# A helical minibinder on a 4-fold beta flower protein

A phenylalanine, the only one in the site, sits in a loop of the target, a 4-fold beta flower domain-containing protein from Chloroflexota. The site also takes in hydrophobic strand residues, an acidic loop and a proline-rich stretch. Structures and binding changes alike are computed here, not measured.

Target sequence: MKDDHLCEPIPIYTTLGDWYAMLLFPYIYNTLGEWIAWVTSENQIFDVNGRYVGFLTDEPRILRRRTYDDPIPRQTPPPPPERINTPSLVPLPPMMRELPYGIIDVCDEEPDRLRTIDYSRLKEDID

Starting binder: SYARGMLAYINSEKFARKLEKYRAKIVEVRAPEEAYELYNEILRAYNELRRLGEFDEELADEMYELWKEVLKIIIEAERRLYAEAEAQ

Predicted starting complex, target first:
Amino acid sequence: MKDDHLCEPIPIYTTLGDWYAMLLFPYIYNTLGEWIAWVTSENQIFDVNGRYVGFLTDEPRILRRRTYDDPIPRQTPPPPPERINTPSLVPLPPMMRELPYGIIDVCDEEPDRLRTIDYSRLKEDID
Amino acid sequence: SYARGMLAYINSEKFARKLEKYRAKIVEVRAPEEAYELYNEILRAYNELRRLGEFDEELADEMYELWKEVLKIIIEAERRLYAEAEAQ
Repeated sequence: MKDDHLCEPIPIYTTLGDWYAMLLFPYIYNTLGEWIAWVTSENQIFDVNGRYVGFLTDEPRILRRRTYDDPIPRQTPPPPPERINTPSLVPLPPMMRELPYGIIDVCDEEPDRLRTIDYSRLKEDID
Repeated sequence: SYARGMLAYINSEKFARKLEKYRAKIVEVRAPEEAYELYNEILRAYNELRRLGEFDEELADEMYELWKEVLKIIIEAERRLYAEAEAQ
């Protein structure tokens, strides 16, 4: 969708203070502007295959509960978006508050959950 | 350094005035670009405050919370634009 108004992606930071991704609702892109995840209106985050990853906070960060007992059902992803342009530099993150017990930062501890579609196809081709 | 500690107290009024300014601006935000500008402005002020050797913790917490409020505004605006595009 082309829009005449300028919308700028919001940087997503990790708890350790690194720039990890960009948010442009409903899409989450890596720092190269490639689609890696998406977010619902209820702040749930899913990967490109519709598997639950965690939730979006107000900083923003991508977090999840440490417990593994109750998988969230898959959801149908939105249509895959085109790559976006990302800046070479973003504002420094705030000093992030410590995580509560039972919460982890997905980008710090489980970055492999956030992958492009092309990554999966490349591994399957094994050239 | 001890000089940074003294500067933190001298600068408290400066940052308190910035916070009041941002609170006034947030109620006037109409477009995503305005919200992005305010978001980045508060973030820079917050980081400036945090770089002081000693700083007013409550003021920093208020800036942090206001910064997060602006993010909610941006996301809601983008959500509405997305919903309008899907309806067409």

The 88-residue binder meets the target with helices 2 and 3. Each variant adds mutations to the best binder so far, the incumbent, and is compared with it.

## The proline-rich stretch and the phenylalanine loop

With L43->V/R50->W, both in helix 2, computed binding is about unchanged. Leucine lies against target P91 and P94, whereas the shorter valine reaches only P91. Tryptophan takes over arginine's contact with target M95. The incumbent stays.

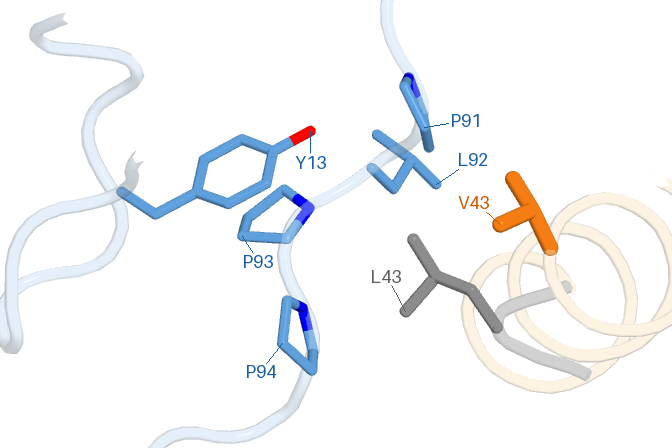
L43->V beside target P91 and P94, with the old side chain gray, the new one orange and target residues blue. These views use one predicted model apiece and draw its polar contacts as dashes; some don't hold up in repeat predictions, and the text doesn't count them.

R50->S/E78->D gives a large predicted gain and becomes the incumbent. Serine gives up the contact with target M95. In helix 3, aspartate trades glutamate's hydrogen bond to the target F25 backbone for contact with C7. These contacts do not explain the gain, and neither mutation can be credited alone.

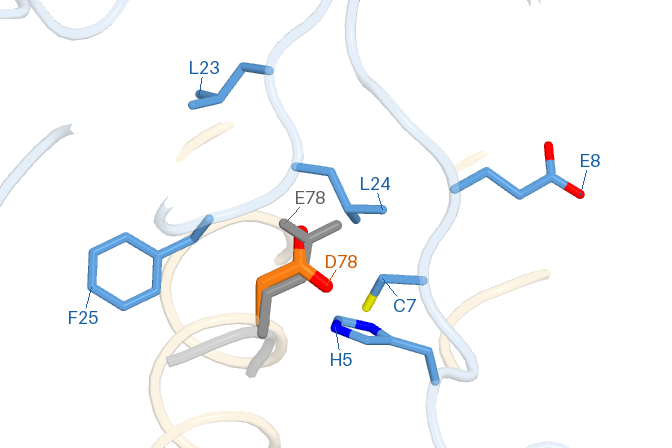
E78->D near target C7 and F25.

## The hydrophobic center and the N-terminal segment

The predicted effect of L71->F/Y82->E, in helix 3, is strongly negative. L71 rests on target I10, E59 and P60, and Y82 on F25 and P26, but the variant cannot be placed reliably. Crowding by phenylalanine or a charge against the target's rings could each be responsible.

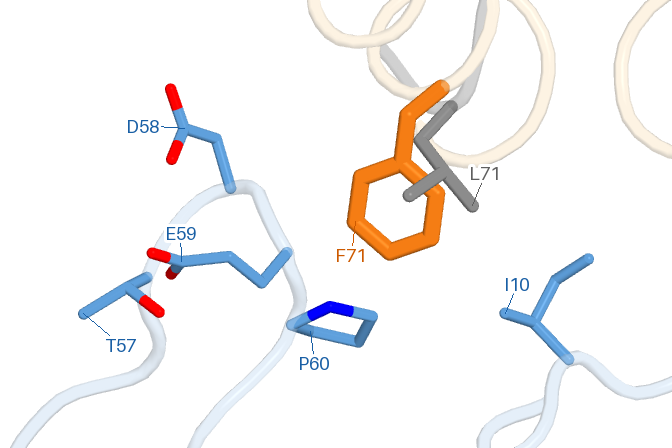
L71->F near target I10, E59 and P60, overlaid on the earlier design's pose.

Y36->L/Y46->F, in helix 2, brings a large predicted loss. Y36 lies along target E8 and I10, and Y46 against P94. Both mutations remove a hydroxyl and the first also removes a ring, but with no dependable model of the complex, their shares are unknown.

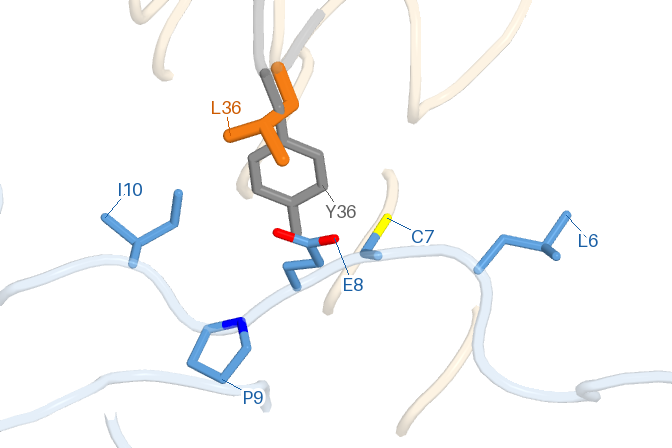
Y36->L near target E8 and I10, overlaid on the earlier design's pose.

With D78->E/L81->W, computed binding goes up sharply. The restored glutamate hydrogen-bonds to target H5 and the L6 backbone and lies against F25. Where leucine only grazed target C7, tryptophan rests on H5. In helix 2, binder P32 gains target D4, while Y36 gains L6 and a hydrogen bond to the P9 backbone. Together the mutations appear to secure the target's N-terminal segment, and both are carried forward.

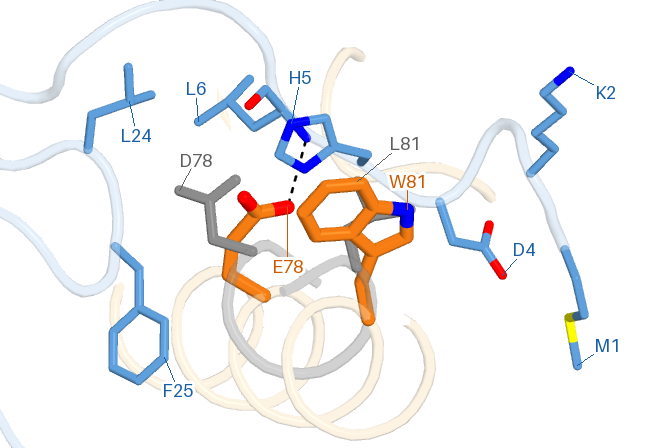
D78->E/L81->W beside target H5, L6 and F25.

N40->G/L71->M sends computed binding far down. N40 only brushes target P91, and glycine has no lasting contact. Methionine keeps target I10, D58 and P60 but loses E59, and binder Y36 and Y39 lose their hydrogen bonds to the target backbone. Glycine may loosen helix 2, or flexible methionine may fit less snugly.

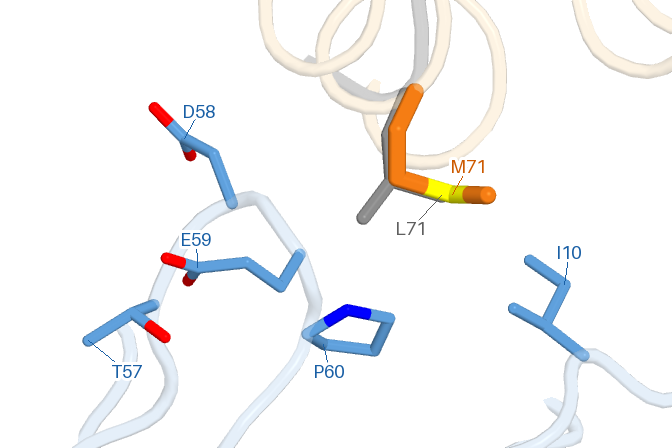
L71->M among target I10, D58, E59 and P60.

For Y36->L/Y82->R the predicted loss is large. Binder Y36 now covers target L6, E8 and I10 and bonds to the P9 backbone, while Y82 covers F25 and P26. The variant removes both rings and yields no trustworthy arrangement.

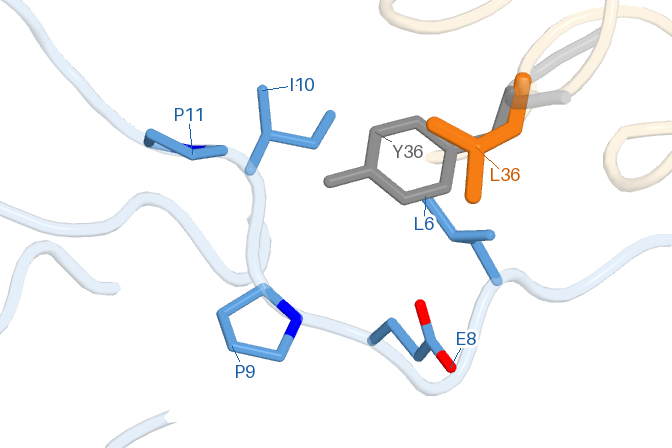
Y36->L near target L6, P9 and I10, overlaid on the earlier design's pose.

Y36->E alone has a strongly negative predicted effect. Again the binding mode is uncertain, but this time one position is responsible. Tyrosine offers a broad surface for target L6 and I10 together with a hydrogen-bond donor. Glutamate offers neither, which probably explains the loss, and its charge may also sit badly near target E8.

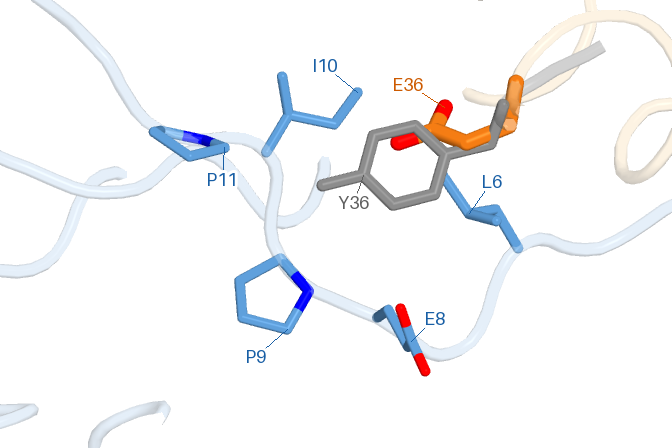
Y36->E near target L6, E8 and I10, overlaid on the earlier design's pose.

P32->S, in helix 2, lowers computed binding. Proline nestles against target D4, H5 and L6, whereas serine scarcely reaches H5. Binder Y36 and E78 also lose part of their hold on this segment, despite new contacts with target L92 elsewhere. The rigid, nonpolar ring seems to help seat the segment.

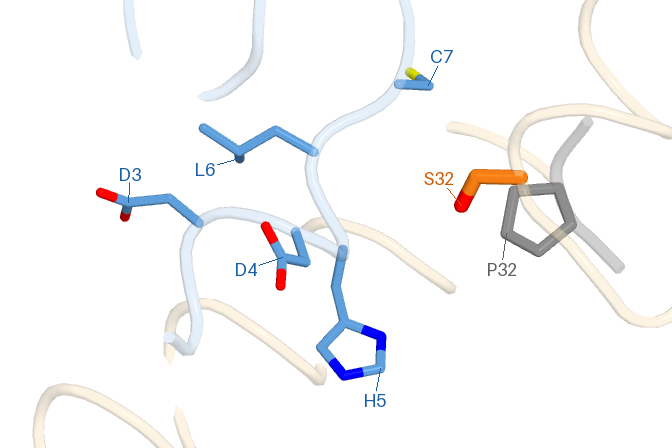
P32->S beside target D4, H5 and L6.

## Helix 3, from the acidic loop to the phenylalanine

L71->F alone produces a predicted gain and becomes the incumbent. The ring keeps target I10, D58 and P60 and exchanges E59 for L23, while binder I75 gains F25. A larger hydrophobic side chain plausibly fills this space better. The result also points to Y82->E as the liability in the earlier pair, although the background has since changed.

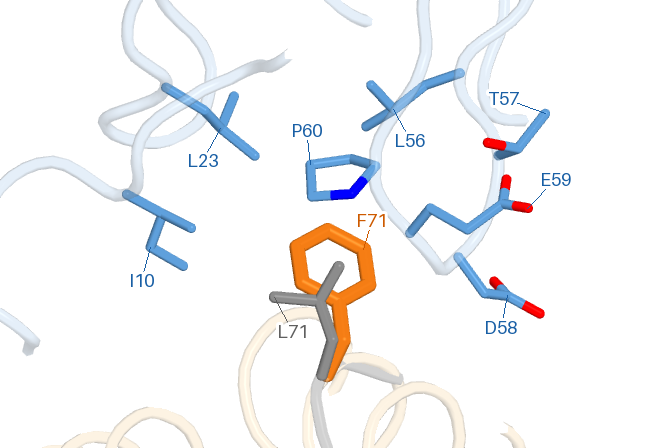
L71->F among target I10, L23, D58 and P60.

W67->R/I74->W causes a large predicted loss. Tryptophan at 67 lies on target E59 and P94; arginine keeps P94 and bonds to the E59 backbone. At 74, a marginal isoleucine gives way to a tryptophan against target I10 and L23. However, binder P32 and Y36 lose contacts with the N-terminal segment. The added bulk may displace that segment, or the ring at 67 may be missed.

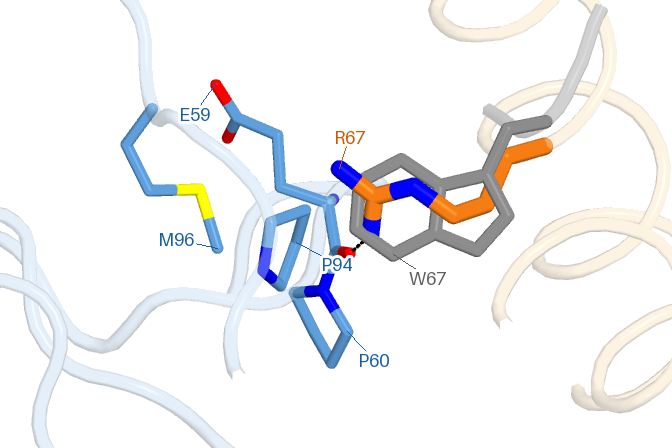
W67->R beside target E59 and P94.

With I75->E, computed binding drops steeply. Isoleucine sits against target F25, and the variant has no reliable placement. The likely cost is that of burying a carboxylate on a hydrophobic surface.

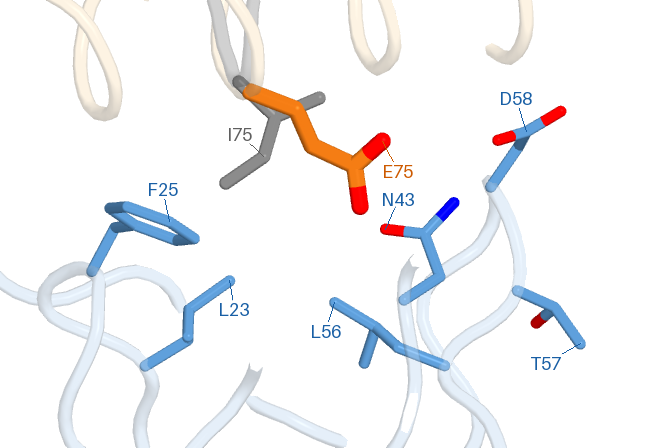
I75->E near target L23 and F25, overlaid on the earlier design's pose.

The predicted effect of I74->T/Y82->T is strongly negative. Position 74 makes only glancing contact with target I10 before and after, but threonine at 82 leaves F25 and P26 altogether. Binder R79 loses its hydrogen bonds to target S41 and N43, and E65 its salt bridge to R97. The missing ring is the likelier cause, though it is not isolated.

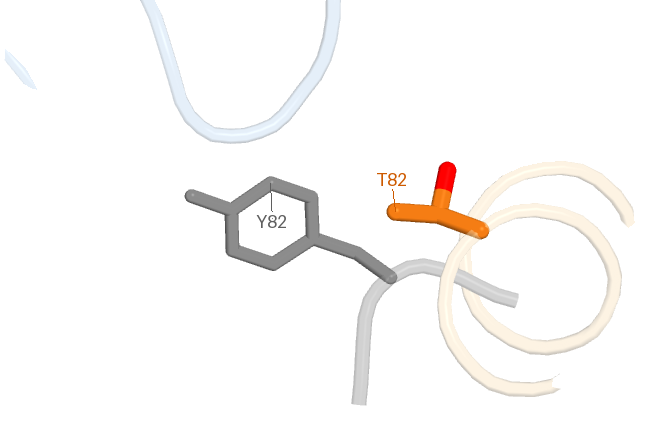
Y82->T, with the old binder overlaid on the new pose and no target residue close enough to be drawn.

## Helix 2 and the edges of the site

N47->L/E78->M leaves computed binding about level, so the incumbent stands. In helix 2, leucine replaces a hydrogen bond to the target L92 backbone with nonpolar contact. Methionine gives up the bonds to target H5 and L6 and settles against C7, I10 and L23 through F25. New hydrophobic contact may offset the lost polar bonds.

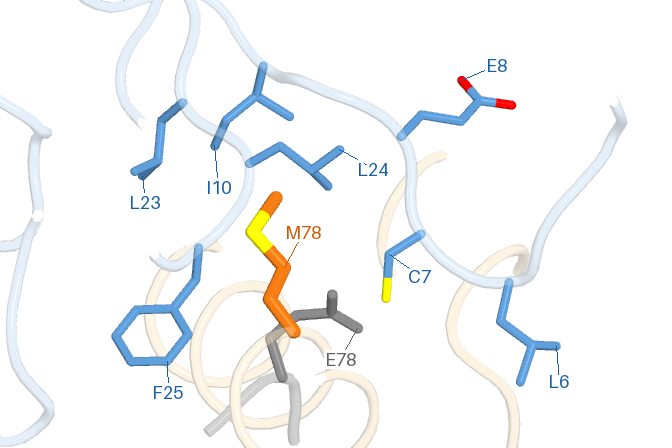
E78->M among target C7, I10, L23 and F25.

Y36->S/R51->V results in a predicted loss. Serine only skims target C7 and E8, giving up tyrosine's hold on L6, P9 and I10. Valine forfeits arginine's hydrogen bond to the target P93 backbone. Binder I74 and E78 pick up contacts with C7, which may explain why the loss is milder than in the other Y36 variants.

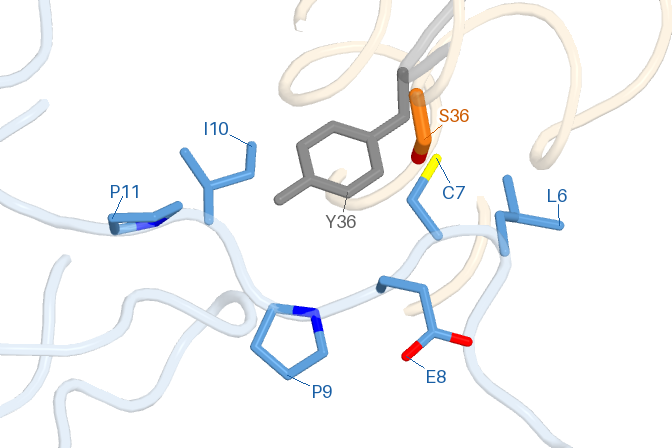
Y36->S near target C7, E8 and I10.

A31->D, in the loop before helix 2, makes no real difference to computed binding. Alanine has no persistent partner, while aspartate touches target D4. The added contact and the repulsion between like charges may cancel, or both may matter little at this edge. The mutation is not kept.

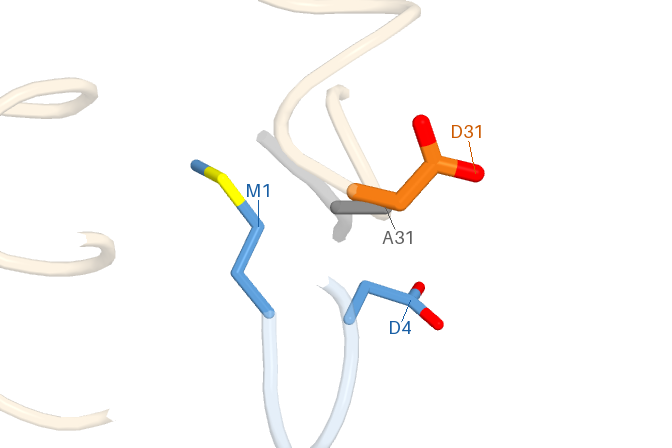
A31->D near target M1 and D4.

## The whole interface

The best design overall carries R50->S/L71->F/L81->W, with position 78 back at glutamate. It shows a large predicted gain over the start, and its interface is modelled with confidence.

Final binder: SYARGMLAYINSEKFARKLEKYRAKIVEVRAPEEAYELYNEILRAYNELSRLGEFDEELADEMYELWKEVFKIIIEAERRWYAEAEAQ

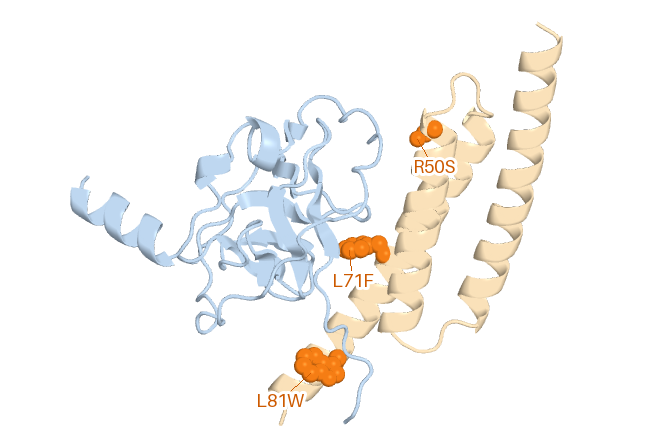
The final complex, with the target pale blue, the binder pale orange and side chains that differ from the start as orange spheres.

The predictions favor a hydrophobic center on the binder: phenylalanine at 71 against target I10, L23 and P60, and isoleucine at 75 against F25. Along the target's N-terminal segment they favor proline at 32, tyrosine at 36, and tryptophan at 81 paired with glutamate at 78, where methionine also appears tolerated. Tyrosine at 82 and tryptophan at 67 look worth keeping, though both were changed only in pairs. Binder Y39, Y64, D61 and E65 supply untested polar contacts to target E59 and R97, while positions 31, 43, 47 and 50 seem more forgiving.

The predictions disfavor acidic residues at 36 and 75, and a small polar one at 32. Every variant that removes the ring at 36 or 82 loses computed binding. Glycine at 40, methionine at 71 and either replacement at 74 also call for caution, though their individual effects remain unresolved.